User: A phenylalanine on a strand stands out at this site on a helix-turn-helix transcriptional regulator from Bdellovibrionota.

The target is MSKIKLQDILKVELKVRKLTLNSLAKECSIPPSVLHGWLHGTLPSAKNLHHVKTLSEHLEISIDKLLFGGRASEQQKLILFQSTFTDGKAQYKVTVEKIN

The starting minibinder is DRLIVVLEQILRSVRRMSPEELRQVHRSLKRVARELRQEVVERMARGGDTEATVRLARQFRRLLREMDRSPVTRESLARIIRRAIRLVREMRRL

How do they meet?

Advisor: The binder's first two helices pack against that residue, target Phe81. Its second helix continues across the target's helices, where the third joins in. All structures and changes in binding here are computed, not measured.

User: Taking the starting binder as the parent sequence, what does Ile10→Met/Glu21→Asp/Gln38→Met/Asp49→Glu do?

Advisor: Predicted affinity holds steady, so the parent sequence stays. Met38 still packs on target Ile61 and Lys65 but loses glutamine's hydrogen bonds. Met10 and Asp21 loosen contact with target Phe85, while Glu49 preserves the salt bridge to target Lys15.

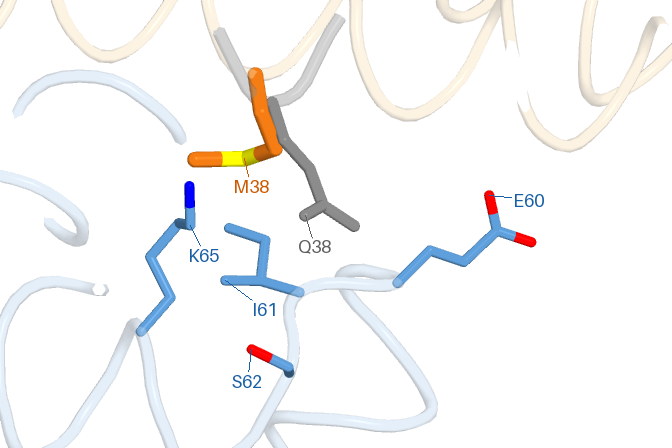
Gln38→Met beside target Glu60, Ile61 and Lys65, with the old side chain gray, the new one orange and target residues blue. The close-ups each come from a single predicted structure, whose polar contacts are dashed; only those that persist from model to model count as bonds in the text.

User: What about Arg37→Lys/Glu39→Pro?

Advisor: Predicted affinity falls sharply, and no reliable pose emerges. In the parent sequence, these second-helix residues form salt bridges with target Glu13 and Lys98, respectively. Lysine keeps the charge, but proline removes one and may disrupt the helix.

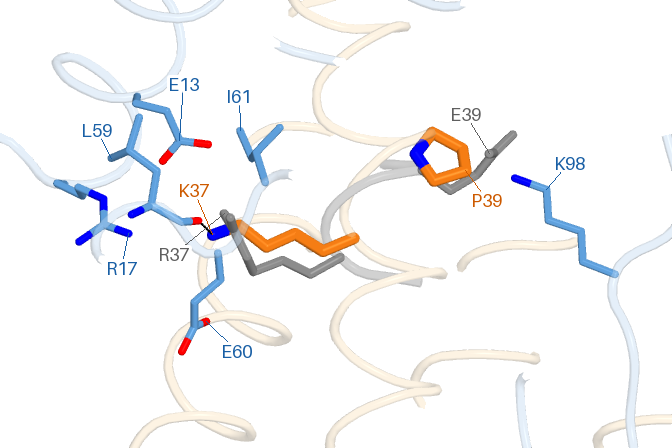
Arg37→Lys/Glu39→Pro with target Glu13, Arg17 and Lys98.

User: And Leu29→Val/Val41→Phe?

Advisor: Predicted affinity falls, with the binder's placement uncertain. Leu29 only grazes target Phe81, whereas Val41 packs on target Val12 and Glu13. A ring may be too bulky there, though either swap could be responsible.

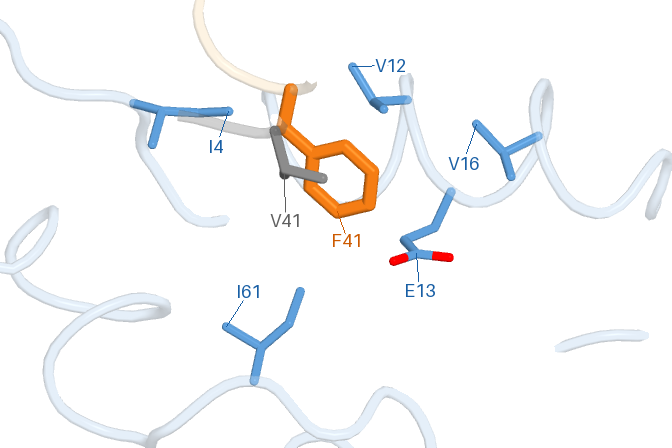
Val41→Phe with target Val12, Glu13 and Val16.

User: How does Val32→Met/Ala57→Tyr fare?

Advisor: This variant falls in predicted affinity and has no trustworthy pose. Val32 normally rests on target Leu80 and Phe81, and Ala57, in the third helix, on target Val16. Both replacements are larger, so crowding is plausible.

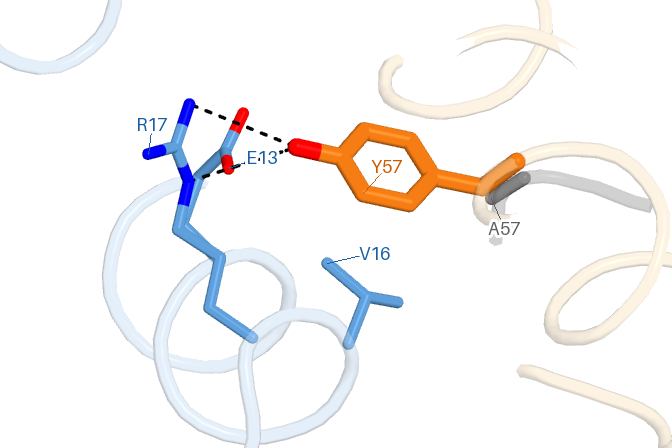
Ala57→Tyr with target Glu13, Val16 and Arg17.

User: What happens with Arg37→Tyr/Val41→Ile?

Advisor: Predicted affinity rises, and this becomes the parent sequence. Tyr37 replaces the salt bridge to target Glu13 with a hydrogen bond and packing, and removes a positive charge near target Arg17. Ile41 keeps valine's contacts with target Val12 and Glu13. Less repulsion and a fuller fit may both contribute.

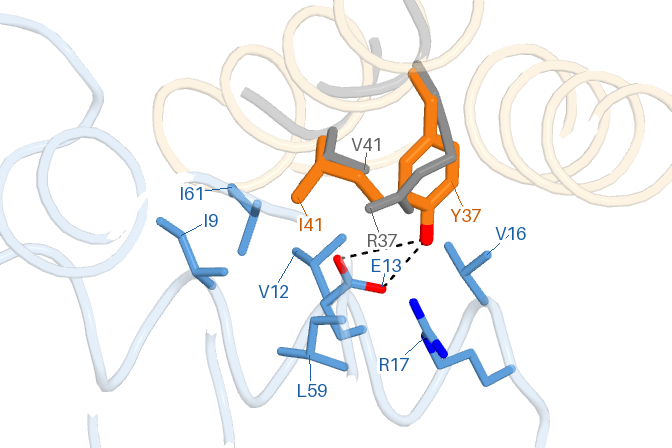
Arg37→Tyr/Val41→Ile with target Val12, Glu13, Val16 and Arg17.

User: What about Gln24→Arg/Tyr37→His?

Advisor: There is a large fall in predicted affinity, and the pose becomes uncertain. Gln24 hardly reaches the target's strand, so the likelier cause is His37, perhaps too short to reproduce tyrosine's hydrogen bond to target Glu13.

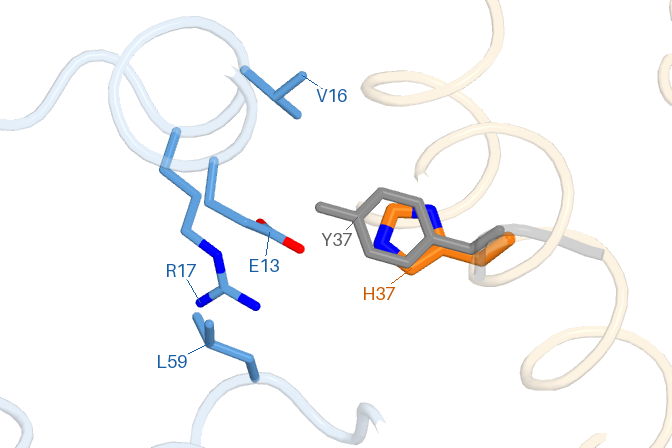
Tyr37→His with target Glu13, Val16 and Arg17.

User: And Glu42→Tyr/Leu64→Phe?

Advisor: Predicted affinity falls. Tyr42, in the second helix, gives up a salt bridge to target Lys65 but packs on target Ile4, Ile9 and Lys65 and hydrogen-bonds to the Lys65 backbone. Position 64 skims target Glu60 either way. These contacts don't readily explain the loss.

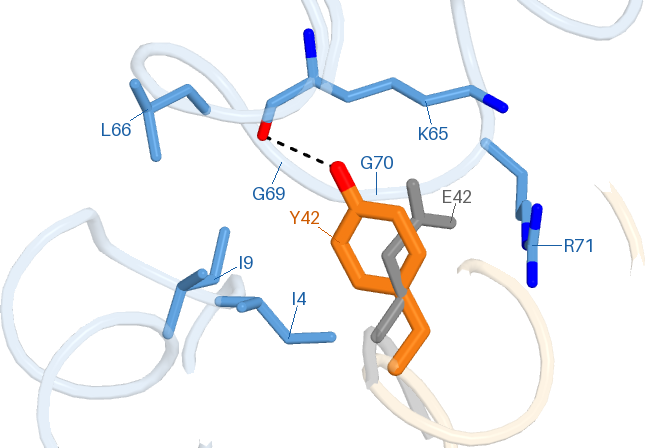
Glu42→Tyr with target Ile4, Ile9, Lys65 and Gly69.

User: What does Glu42→Tyr/Arg58→Tyr give?

Advisor: A steep fall in predicted affinity. Tyr42 now touches target Ile4 and Gly69 instead of Lys65. In the third helix, Tyr58 merely brushes target Val16, losing arginine's hydrogen bonds to the backbone of target Lys15 and Val16. Losing that anchor probably adds to the cost.

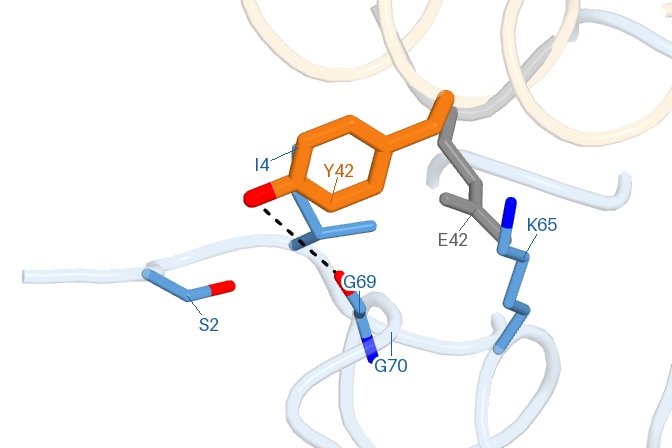
Glu42→Tyr with target Ile4, Lys65 and Gly69.

User: How about Glu21→Lys/Arg34→Asn/Glu35→Arg/Arg61→Met?

Advisor: Predicted affinity is essentially unchanged. Lys21 gains hydrogen bonds to target Ser83 and Thr84, and Asn34 to the backbone of target Glu60. Met61 packs on target Arg17 without arginine's repulsion. Arg35, however, trades a salt bridge for like charges near target Lys65 and Lys98, so gains and losses may cancel.

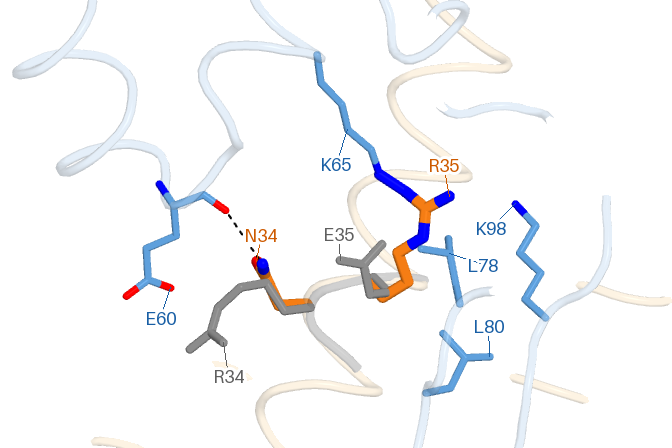
Glu35→Arg/Arg34→Asn with target Glu60, Lys65, Leu80 and Lys98.

User: And Glu21→Asn/Ala57→Val?

Advisor: Predicted affinity falls a long way, leaving no dependable pose. Glu21 has only glancing contact around target Phe85 and has tolerated other replacements. That points tentatively to Val57, whose branched side chain may crowd target Val16 where alanine fits.

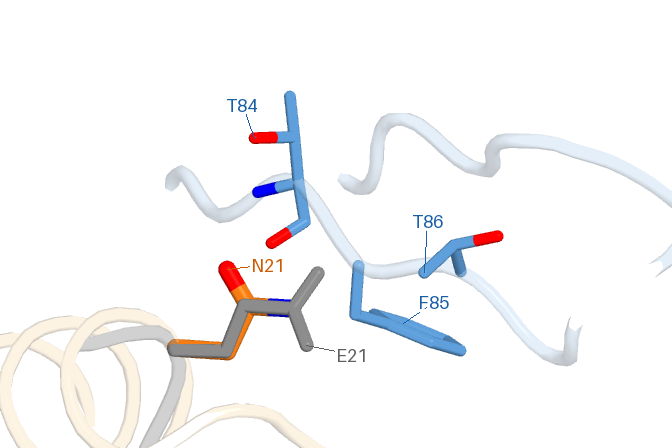
Glu21→Asn, laid onto the parent sequence's pose, with target Thr84, Phe85 and Thr86.

User: What comes of Arg31→Met/Leu64→Phe?

Advisor: Predicted affinity stays level. Both positions are peripheral: Met31, like arginine, grazes target Leu80, and Phe64 makes no lasting contact. Tolerance of Phe64 here suggests that Tyr42 is the liability when the two are paired.

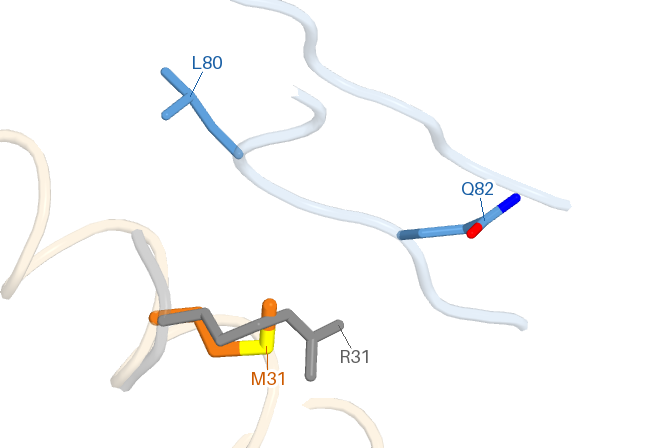
Arg31→Met with target Leu80 and Gln82.

User: What about Leu3→Gln/Val25→Ser/Tyr37→His/Ile41→Met?

Advisor: Predicted affinity falls heavily, and the binder cannot be placed reliably. Leu3 and Val25 touch the target's strands only lightly, but Tyr37 and Ile41 both pack on target Glu13. His37 again accompanies a large loss, though the other swaps could contribute.

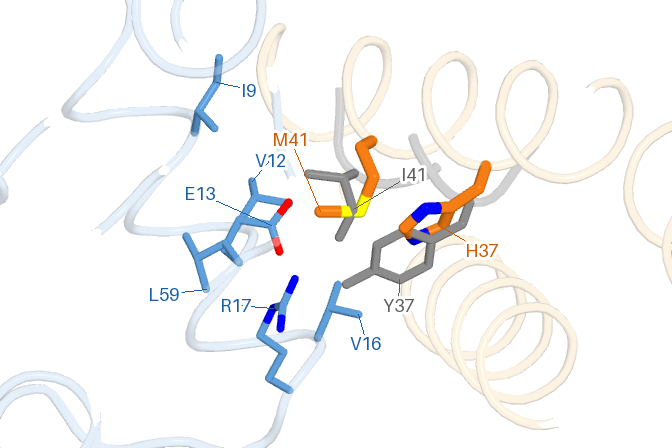
Ile41→Met/Tyr37→His with target Val12, Glu13 and Val16.

User: And Gln24→Arg/Glu35→Asp?

Advisor: Little changes in predicted affinity. The shorter Asp35 keeps its packing on target Leu80 but loses the salt bridge to target Lys65, which seems dispensable. Arg24 makes no persistent contact, and its tolerance here further implicates His37 in their earlier pairing.

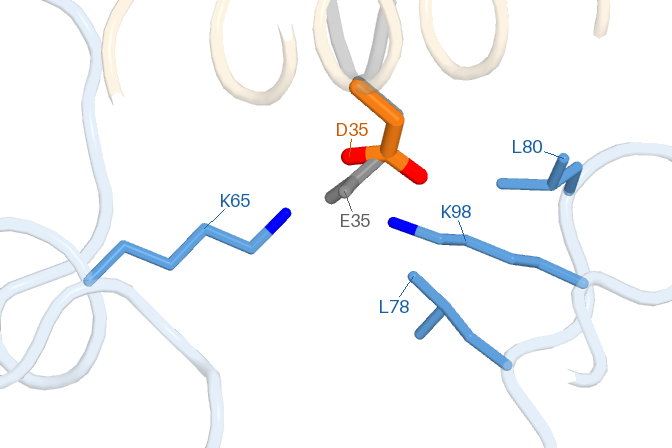
Glu35→Asp with target Lys65, Leu80 and Lys98.

User: How does Val25→Asn/Glu42→Phe fare?

Advisor: Predicted affinity rises, making this the parent sequence. Phe42 exchanges the salt bridge to target Lys65 for packing on target Ile4, Ile9, Ile61, Lys65 and Gly69. Asn25 has no stable contact here, so the ring probably drives the gain. Unlike tyrosine, it reaches target Ile61 and has no hydroxyl to accommodate in this largely nonpolar pocket.

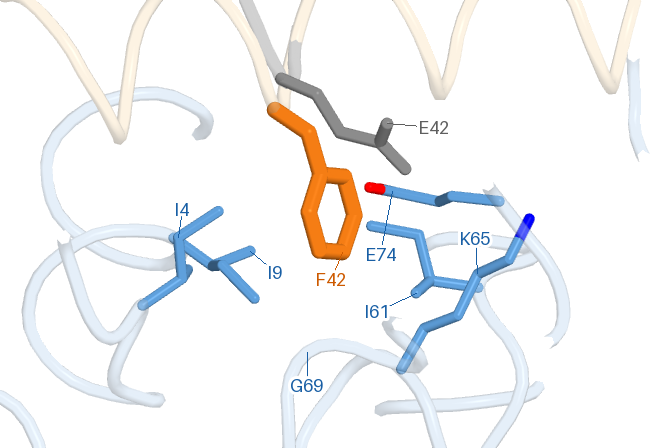
Glu42→Phe with target Ile4, Ile9, Ile61, Lys65 and Gly69.

User: What about Val6→Ala/Gln24→Glu/Arg46→Ala/Arg61→Tyr?

Advisor: This variant rises in predicted affinity and takes over as the parent sequence. Tyr61 packs on target Arg17 without arginine's repulsion, and Ala46 still touches target Ile4. Ala6 loosens contact with target Val96, while Glu24 brushes target Gln82 and Thr84. Shedding positive charge may help, but no swap is isolated.

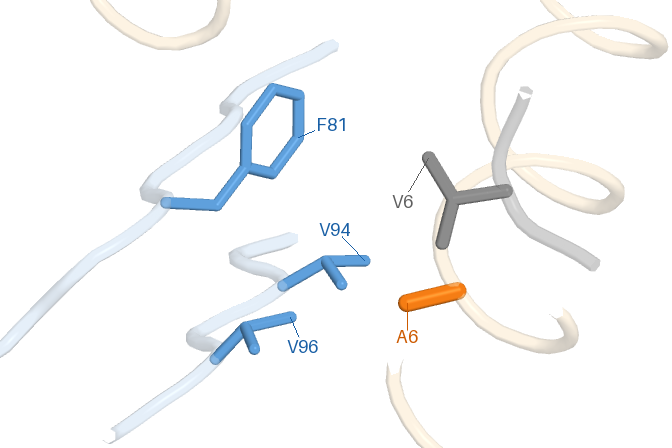
Val6→Ala with target Phe81, Val94 and Val96.

User: And Ile10→Gln/Gln38→Asn?

Advisor: Predicted affinity is about the same, so neither swap is kept. Gln10 still packs on target Phe81 but leaves Ser83. The shorter Asn38 retains the hydrogen bond to the backbone of target Glu60 while losing target Ile61 and Lys65, apparently at little cost.

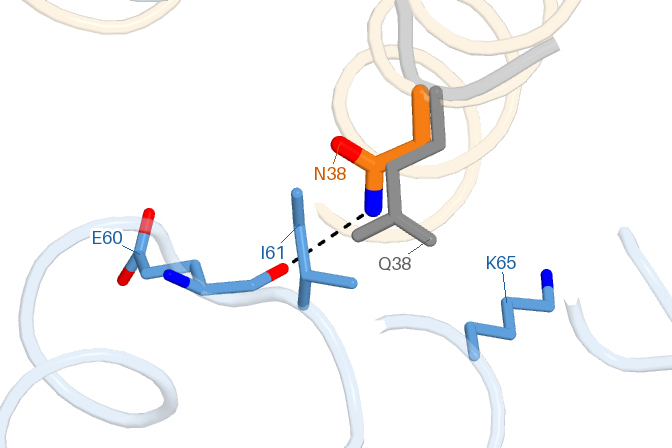
Gln38→Asn with target Glu60, Ile61 and Lys65.

User: What does Glu24→Lys/Phe42→Trp do?

Advisor: Predicted affinity falls. Trp42 touches target Lys5 and Gly69, losing phenylalanine's packing on target Ile4, Ile9, Ile61 and Lys65, which suggests it is too large for the pocket. Lys24 reverses a charge but only skims target Thr84.

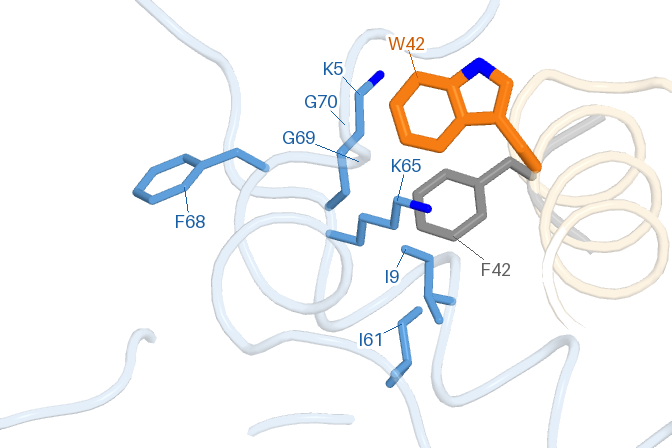
Phe42→Trp with target Lys5, Ile9, Ile61, Lys65 and Gly69.

User: Which design comes out best?

Advisor: The one carrying Val6→Ala/Gln24→Glu/Val25→Asn/Arg37→Tyr/Val41→Ile/Glu42→Phe/Arg46→Ala/Arg61→Tyr. Its predicted affinity is far above the starting binder's, and its modelled interface is confident, with Asn25 here hydrogen-bonding to target Ser83.

Its sequence is DRLIVALEQILRSVRRMSPEELRENHRSLKRVARELYQEVIFRMAAGGDTEATVRLARQFYRLLREMDRSPVTRESLARIIRRAIRLVREMRRL

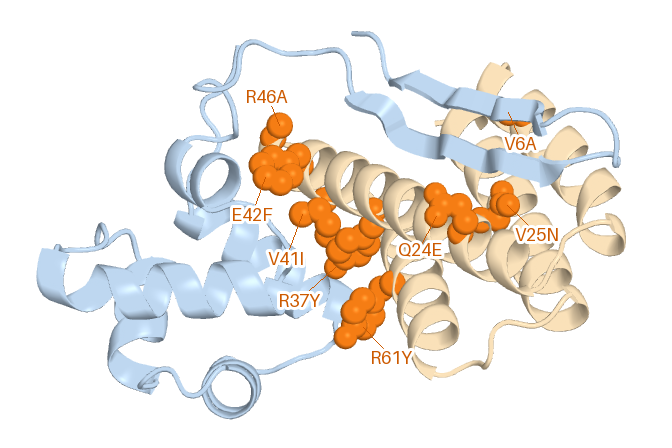
The final complex, with the target pale blue, the binder pale orange and side chains that differ from the start as orange spheres.

User: So what does this target want from a binder?

Advisor: The predictions favor a second helix with well-fitted nonpolar and aromatic side chains: Phe42 in the pocket around target Ile4, Ile9 and Ile61, Ile41 against target Val12, and Tyr37 hydrogen-bonded to target Glu13. Binder Val32 covers target Leu80 and Phe81. In the third helix, they favor a small Ala57 against target Val16, Arg58 bonding to the neighboring target backbone, and an uncharged Tyr61 beside target Arg17. Binder positions 10, 24, 31, 35 and 38 appear more forgiving.

Since the swaps come in groups, the cautions are inferences: avoid histidine at binder position 37, proline at 39, phenylalanine at 41, tyrosine or tryptophan at 42, larger side chains at 57, and loss of Arg58.